# Fitting a minibinder to a DUF488 domain

A protein surface that mixes greasy side chains with charged ones poses a chemical problem. A binder gains by shielding the nonpolar groups from water, but pays for any charge or backbone group that it buries without a partner. Here a 78-residue minibinder meets such a surface on a bacterial DUF488 domain-containing protein. All structures and outcomes are computed rather than measured, and may not reflect real binding.

Target sequence: MKTGYFKQIDDNLKMGYVSISMYPSKNKNVLFEFKSLAPNWKLDQMLKAKNITETDFEKEYLVQLNYLNANTIFEEINFLTGGKEPILMTHGNKTSFCHRHILAKWFENELGIEIDEFKIGTVKRSNGYMKKITQKRLFENE

Starting binder: MSIEERLVARAEEMFKNFTADFKALEKAYGVRFRPPDDDDDEERRRFLIRGAAKLLALSYMRDSGEEEREELKEFLRQ

Modelled complex:
Amino acid sequence: MKTGYFKQIDDNLKMGYVSISMYPSKNKNVLFEFKSLAPNWKLDQMLKAKNITETDFEKEYLVQLNYLNANTIFEEINFLTGGKEPILMTHGNKTSFCHRHILAKWFENELGIEIDEFKIGTVKRSNGYMKKITQKRLFENE
Amino acid sequence: MSIEERLVARAEEMFKNFTADFKALEKAYGVRFRPPDDDDDEERRRFLIRGAAKLLALSYMRDSGEEEREELKEFLRQ
């Protein structure tokens, strides 16, 4: 399982693209929307209006996720993609705050797995952002 | 009768009646299947029936014995 953003989709590359966005994607290659992993609509509006901080958004989004069973959700998505590796997609980009990074970290913590960013590879996720990992960083945690 | 044939037949019955049952199933799982916009009505219908059959399979796995669960998993991997 990986995360990504809709601009990464190559129309010639058929992957297990799954939307976790509140907003519909126009991309025809998206198999289905998994709305249980999208942020609550009011929470998203409050962040956009700057009525809450990114830290507040992360706390509330994690409350939403913690009502879910991570193993059940992971298994269901893998079955629904029909053996294609699921790629959980948003309208984000490489550098912006995004709930996909919070979700990926949540899955990593709950399941003890690694969730890479599609077409980028291994990333460190914190506070709703990602940073690319080099080989030197992997060895620093020994 | 295979588990796949039963699931597809159940999903077809849901669509035949133009019922809220499919929408309720999608809502219960938080899933929305997206048939291609340029498909004809029959292709779009088959795509949605297949999606509903997969959701039914997930629903049944919770109450199934080991044999039925493995058959349901095999169907879901398609």
């Amino acid at each position: 399982m990986k995360t990504g953003y809709f601009k990464q989709i190559d129309d010639n590359l058929k992957m297990g693209y799954v939307s976790i966005s509140m907003y519909p994607s126009k991309n025809k290659n998206v198999l289905f929307e998994f709305k249980s992993l999208a942020p609550n609509w009011k929470l998203d509006q409050m962040l956009k209006a700057k009525n809450i901080t990114e830290t507040d958004f992360e706390k509330e989004y994690l409350v939403q996720l913690n009502y879910l069973n991570a193993n059940t959700i992971f298994e269901e998505i893998n079955f629904l993609t029909g053996g294609k590796e699921p790629i959980l997609m948003t309208h984000g980009n490489k550098t912006s705050f995004c709930h996909r990074h919070i979700l990926a970290k949540w899955f990593e913590n709950e399941l003890g797995i690694e969730i890479d960013e599609f077409k980028i590879g291994t990333v460190k996720r914190s506070n709703g952002y990602m940073k690319k990992i080099t080989q030197k960083r992997l060895f620093e945690n020994e | 009768m295979s588990i796949e044939e039963r699931l597809v037949a159940r999903a077809e019955e849901m669509f035949k009646n133009f019922t809220a049952d499919f929408k309720a199933l999608e809502k219960a799982y938080g899933v929305r299947f997206r048939p291609p916009d340029d498909d004809d009505d029959e292709e779009r219908r088959r795509f949605l029936i297949r999606g509903a059959a997969k959701l039914l399979a997930l629903s049944y796995m919770r109450d199934s014995g080991e044999e039925e669960r493995e058959e349901l998993k095999e169907f879901l991997r398609q």

Each candidate is made from the baseline, the best design so far, and compared with it. Residues belong to the binder unless labelled as the target's. The starting design, which cannot be placed reliably on the target, is the first baseline.

## Candidate 1: G30F/R32E/R34Y

As far as predicted binding goes, G30F/R32E/R34Y is about neutral. It reverses a charge in the binder's strand and puts aromatic rings in the flanking loops. The complex remains uncertain, so the tie says little about these positions, and the baseline stands.

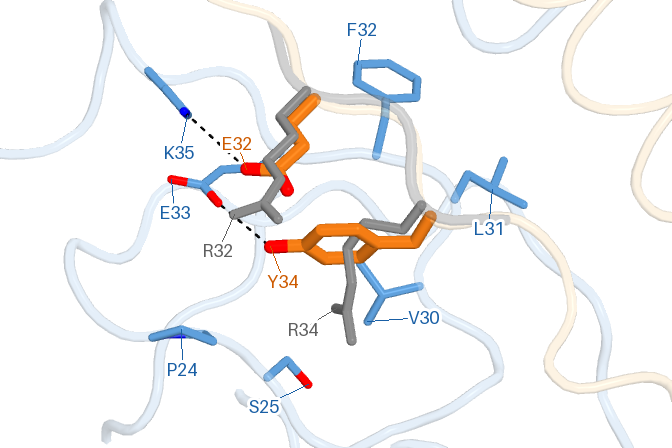
R34Y and R32E near target L31, F32, E33 and K35, with old side chains in gray, new ones in orange and target residues in blue. Dashes in these pictures mark polar contacts in a single prediction; a bond that most other predictions lack is treated as absent in the text.

## Candidate 2: Y29N/G30L

With Y29N/G30L, the binder's predicted affinity falls. Helix 2 trades a ring for a small amide, and the next loop loses a flexible glycine. Neither design has a dependable placement, so contacts cannot explain the decline. The edits are dropped.

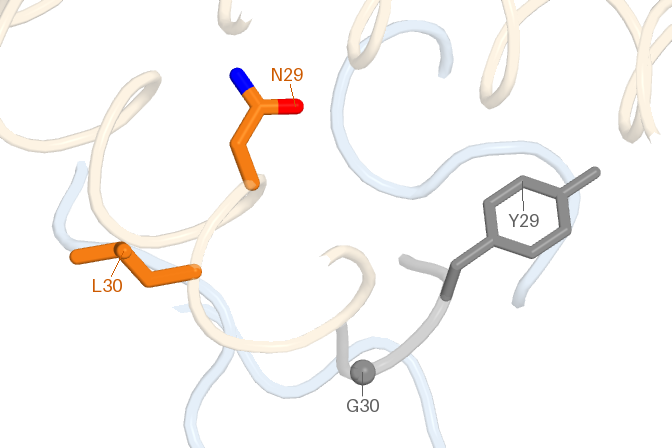
Close-up of G30L and Y29N, with no target residue near enough to draw.

## Candidate 3: L58D

In the modelled complex, the L58D variant binds less favorably than the baseline and is set aside. Aspartate is charged and a poorer helix former than leucine, so it may unsettle helix 3, but there is no reliable interface to inspect.

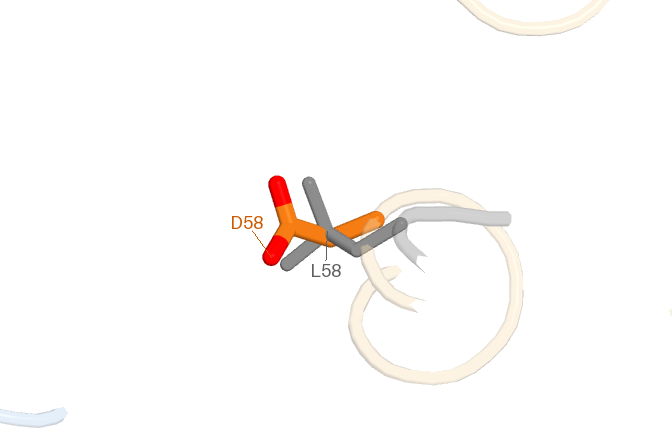
Close-up of L58D, with no target residue within drawing range.

## Candidate 4: D38H/L76Q/R77K

Were the binder to take on D38H/L76Q/R77K, little change in binding would be expected. A loop loses an acid, while helix 4 gains an amide and swaps one base for another. The binder still finds no definite position, and the baseline remains.

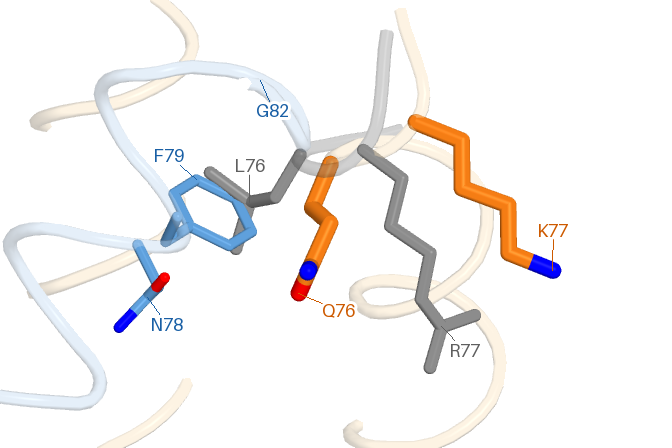
L76Q and R77K near target N78, F79 and G82.

## Candidate 5: V31M/R32E/R62M

For binding the target, V31M/R32E/R62M is predicted to be detrimental. The strand receives a longer nonpolar side chain and an acid, and helix 3 loses a positive charge. With placement still unresolved, no contact accounts for the result, and the edits are discarded.

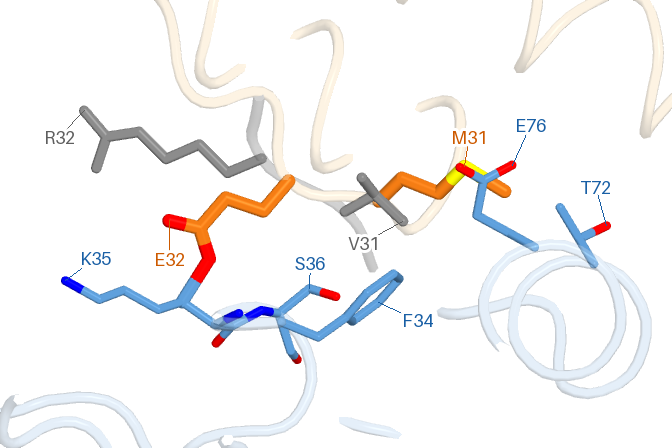
V31M and R32E near target F34, K35, S36 and E76.

## Candidate 6: D37E/R44T/R77Y

D37E/R44T/R77Y modifies the binder, and its predicted affinity rises sharply. A defined complex now appears. Loop residue E37 forms a salt bridge with target K28, T44 in helix 3 grazes target K14, and Y77 in helix 4 rests against target F79.

The old arginines may have been unwelcome, one near a lysine and the other beside a nonpolar ring that tyrosine suits better. No edit is tested alone, so they share the credit. All three enter the new baseline.

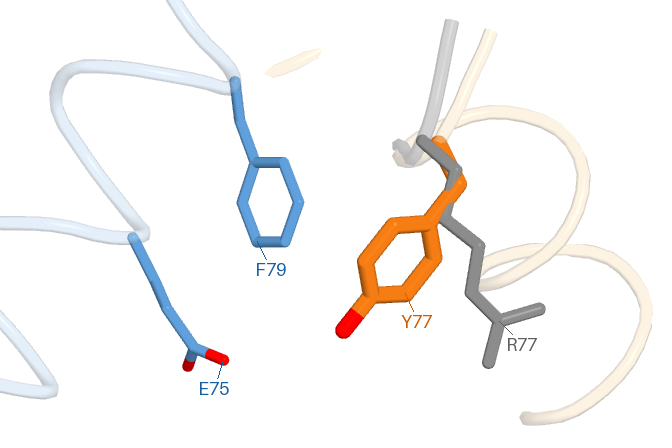
R77Y beside target E75 and F79.

## Candidate 7: D41E/E43R

In the computed complex, the D41E/E43R variant binds far less favorably than the baseline and has no reliable placement. Before the change, loop residue D41 pairs with target K14, while E43 in helix 3 lies along that lysine and pairs with target K84. D41E preserves its charge, but E43R offers a positive group to two lysines. Repulsion is a plausible cause, though not an isolated one. The baseline keeps its acids.

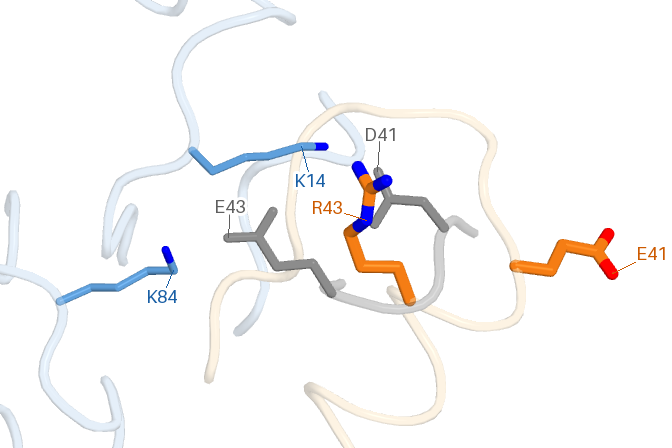
E43R and D41E with target K14 and K84.

## Candidate 8: L48G

Were L48G adopted, the expected result would be essentially unchanged binding. L48 in helix 3 leans on target L31, which glycine only brushes. Meanwhile G30 gains a backbone hydrogen bond with target S36, and R50 bonds to the backbone of target G82. These gains may offset the lost packing, and the leucine appears dispensable in this design. With no improvement, L48 stays.

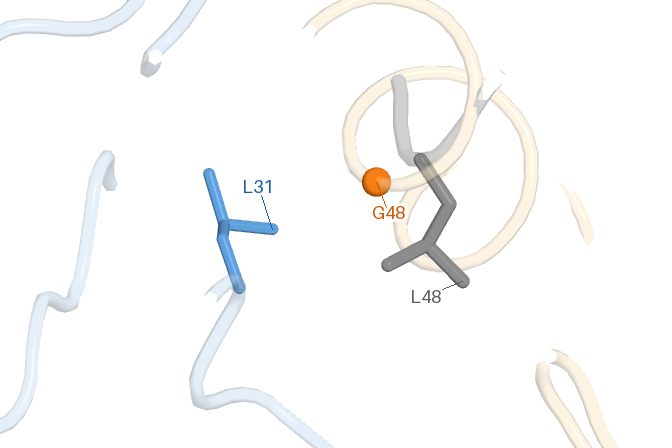
L48G next to target L31.

## Candidate 9: K54R/L76E/Y77F

As far as predicted binding goes, K54R/L76E/Y77F is strongly detrimental. All three original side chains touch target F79. In helix 3, R54 keeps that contact and also reaches target L80 and G82. In helix 4, F77 stays on the ring but E76 lets go.

Replacing leucine with a charge beside an aromatic surface probably costs hydrophobic burial. Y29, R32 and L48 also lose contacts, and new ones from A57 and L58 evidently fail to compensate. The candidate is discarded.

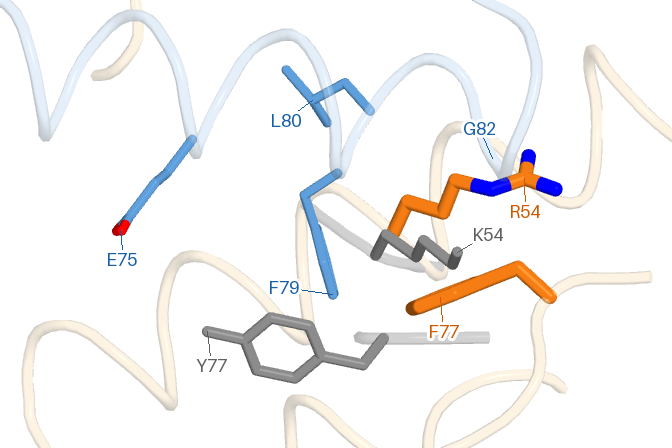
K54R and Y77F around target E75, F79, L80 and G82.

## Candidate 10: V31S/F33I/T44S

With V31S/F33I/T44S, predicted affinity falls steeply and the binder's position becomes uncertain. In the baseline strand, V31 meets target F34 and F33 meets target F32, while T44 makes only a glancing contact with target K14. Both strand edits remove nonpolar surface facing aromatic rings, which makes them the likelier culprits. None is retained.

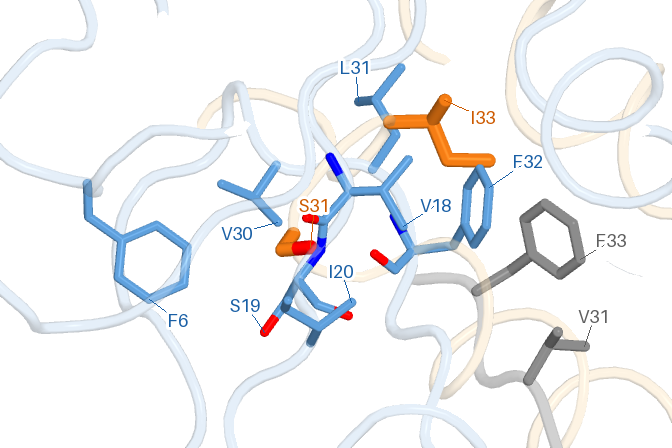
V31S and F33I near target V30, L31 and F32.

## Candidate 11: D39W

In the modelled complex, the D39W variant binds more favorably than the baseline. Yet this loop position gives up a salt bridge with target K28, and the tryptophan makes no lasting target contact.

The benefit therefore seems indirect. R34 takes over from R32 as the salt-bridge partner of target E33, R32 no longer crowds the like charge of target K35, and T44 settles against target L31. Interrupting a run of aspartates may let the loop sit differently. W39 joins the baseline.

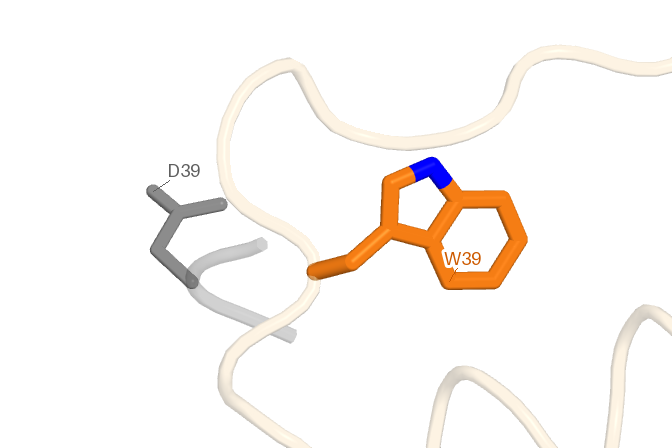
Close-up of D39W, with no target residue close enough to appear.

## Candidate 12: V31S/F47M

Were the binder to take on V31S/F47M, a large loss of binding would be expected. V31 normally nestles against target F34 and L80, and F47 in helix 3 spans target G16, L31, F32, T81 and K84. The variant has no dependable placement. Two nonpolar contact sites change together, so this candidate cannot separate them, although V31S recurs from candidate 10. The baseline is unchanged.

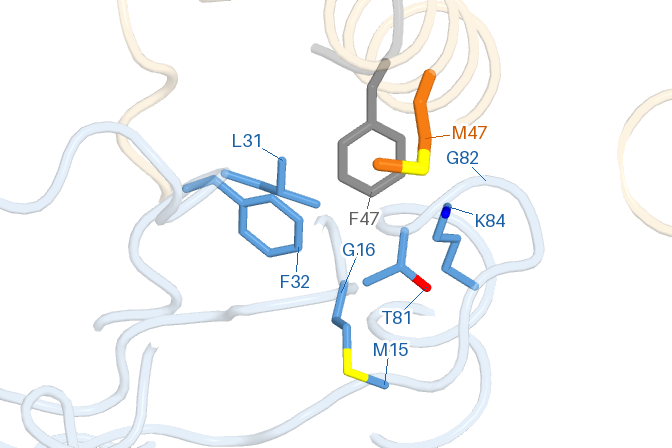
F47M among target G16, L31, F32, T81 and K84.

## Candidate 13: L48P/Y77S

For binding the target, L48P/Y77S is predicted to be highly detrimental. Position 48 releases target L31 and F32, and position 77 releases target F79. The binder shifts, and R34 loses its backbone hydrogen bond with target L31.

Since glycine was tolerated at 48, lost bulk there is an unlikely sole explanation. Proline may distort helix 3, and serine is probably too small to cover the target's ring. Both edits are dropped.

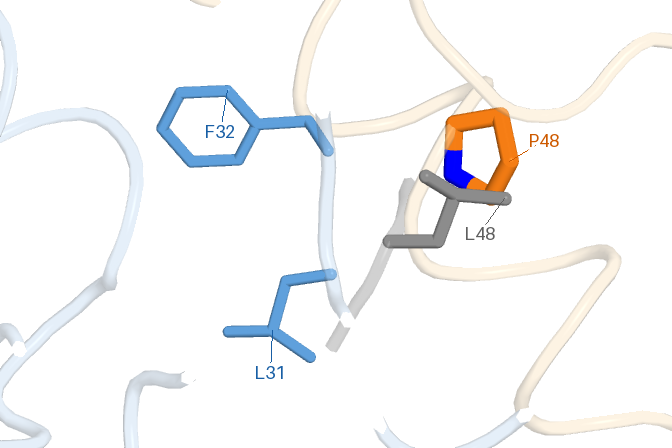
L48P beside target L31 and F32.

## Candidate 14: V31A/F33D/Y77F

V31A/F33D/Y77F is introduced, and predicted affinity drops sharply, leaving no well-defined complex. Alanine offers less surface than valine to target F34 and L80, and aspartate puts a charge where a ring met target F32. Y77F keeps an aromatic group for target F79 and looks milder, though it also appeared in the unfavorable candidate 9. The baseline stands.

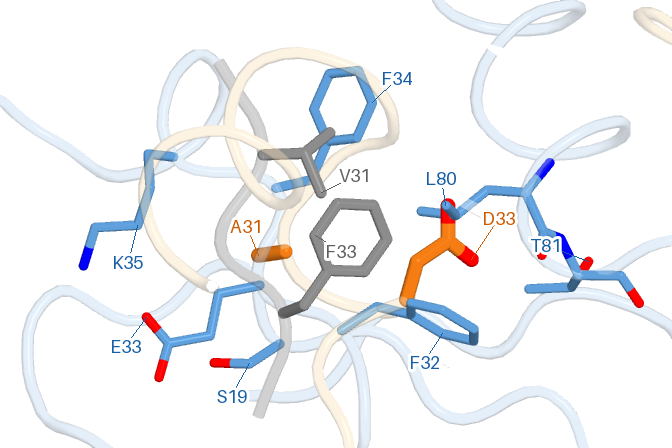
V31A and F33D near target F32, F34 and L80.

## Candidate 15: R32Y/P36L

In the computed complex, the R32Y/P36L variant binds much less favorably than the baseline. Y32 preserves the strand's backbone hydrogen bond with target E33 and adds contact with target K35. In the loop, L36 loses proline's light touch on target L31.

These local changes hardly explain so large a decline. More telling, R34 loses its packing and backbone bond with target L31, and Y29 leaves target E76. Proline's rigidity may have helped align this segment. Neither edit is kept.

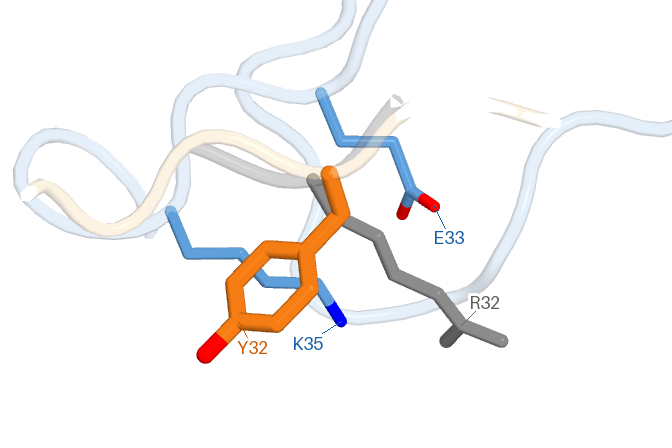
R32Y with target E33 and K35.

## Candidate 16: Y29F/F47M

Were the binder to take on Y29F/F47M, the expected result would be improved binding. F29 in helix 2 stays against target E76 without the hydroxyl. M47 keeps target L31, F32 and K84, exchanging target G16 and T81 for K14 and M15. E43 now lies along both target lysines and R34 bonds to the backbone of target V30, although D41 loses its salt bridge with target K14.

Flexible methionine may fit this uneven surface well, but the gain belongs to the pair. Its acceptability here points toward V31S as the trouble in candidate 12. Both edits enter the baseline.

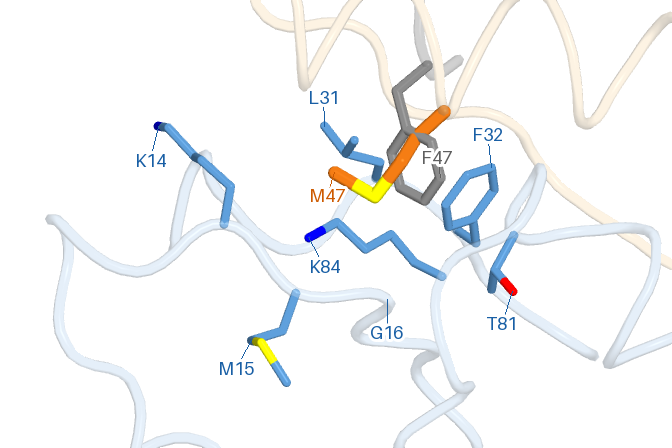
F47M among target K14, M15, L31, F32 and K84.

## Candidate 17: F33I/L48M

As far as predicted binding goes, F33I/L48M is severely detrimental. I33 still touches target F32 and L80, and M48 still touches target L31 and F32, so their partners do not explain the loss. Elsewhere, R34 loses its salt bridge with target E33, and R32 approaches the like charge of target K35. Altered side-chain shapes may disturb how the strand sits. The edits are dropped.

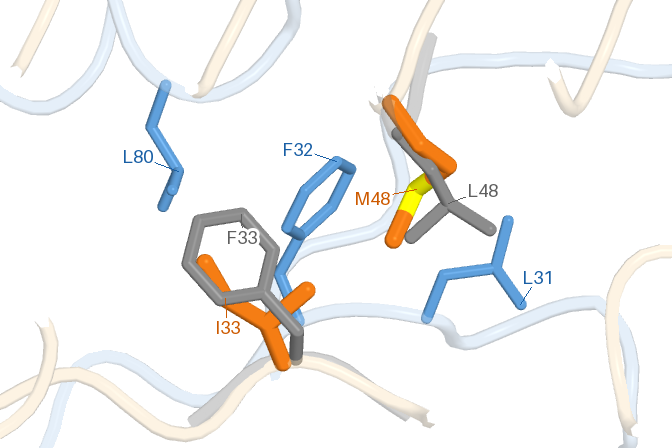
F33I and L48M against target L31, F32 and L80.

## Candidate 18: V31S/D38P/W39D

With V31S/D38P/W39D, the binder's predicted affinity falls far. S31 leaves target F34 and L80 and merely skims target E33 and K35. Position 38 makes no stable contact before or after. D39 and E37 pair with target K28, and D41 with target K14, but R34 loses hydrogen bonds to the backbone of target S25 and V30. The added salt bridges apparently cannot replace the nonpolar and backbone contacts. The baseline holds.

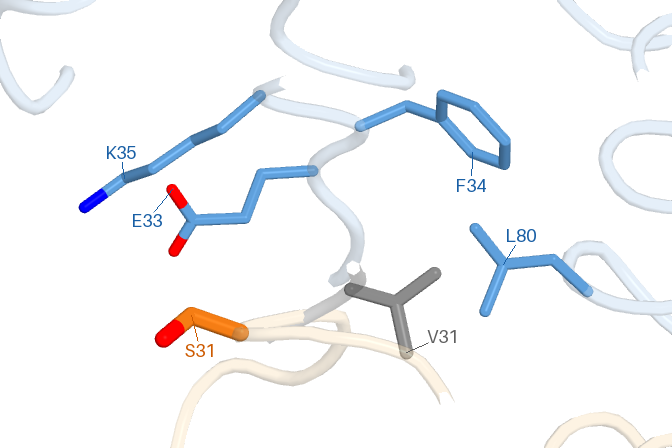
V31S near target E33, F34, K35 and L80.

## Candidate 19: V8L/V31S/L48M

In modelling, the V8L/V31S/L48M variant binds far less favorably than the baseline, cannot be placed reliably and is discarded. V8 in helix 1 has no persistent target contact, whereas V31 covers target F34 and L80, and L48 covers target L31 and F32. Every candidate containing V31S fares much worse in the predictions, which implicates the serine, although it is never tested alone.

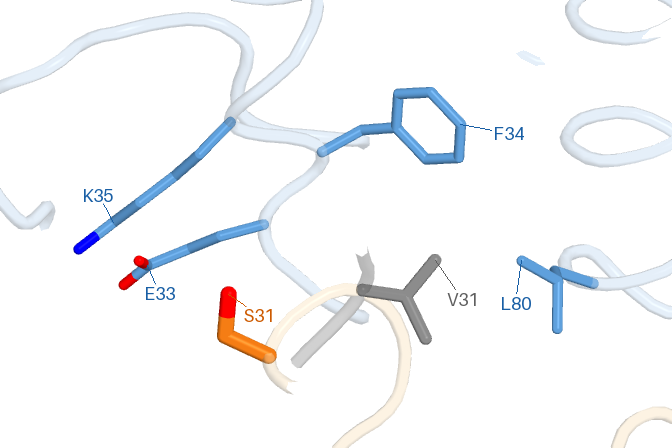
V31S with target F34, L80, E33 and K35 drawn around it.

## What the target favors

The best design is candidate 16, carrying Y29F/D37E/D39W/R44T/F47M/R77Y. It has a confidently modelled interface and is predicted to bind far better than the start.

Final binder: MSIEERLVARAEEMFKNFTADFKALEKAFGVRFRPPEDWDDEETRRMLIRGAAKLLALSYMRDSGEEEREELKEFLYQ

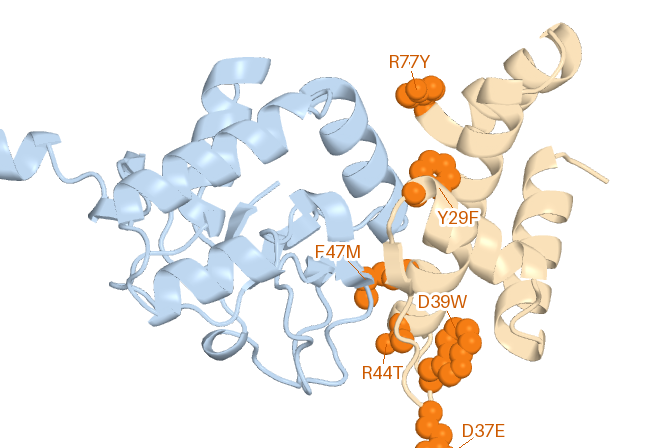
The whole final complex, with the target in pale blue, the binder in pale orange and side chains that differ from the start as orange spheres.

The predictions favor a binder strand laid along the target's own, with G30, R32 and R34 making backbone hydrogen bonds to target K35, E33 and L31. Valine at 31 and phenylalanine at 33 supply nonpolar surface for target F32, F34 and L80. Beside them, methionine at 47 and leucine at 48 cover target L31 and F32, though 48 tolerated glycine in an earlier baseline. Target F79 is surrounded by K54, L58, L76 and Y77, and appears to favor a nonpolar side chain at 76 and tyrosine at 77.

Around these patches, the predictions favor complementary charges: E43 for target K84, R32 and R34 for target E33, and R62 for target E76, which F29 also touches. Tryptophan at 39 is favored over aspartate despite making no steady contact.

The changes to avoid, mostly inferred from combined edits, are small or polar residues at 31, loss of the ring at 33 or 77, a positive charge at 43, an acid at 76, proline within helix 3 and removal of P36. Extra loop salt bridges are predicted to be a poor exchange for nonpolar packing and a well-aligned strand.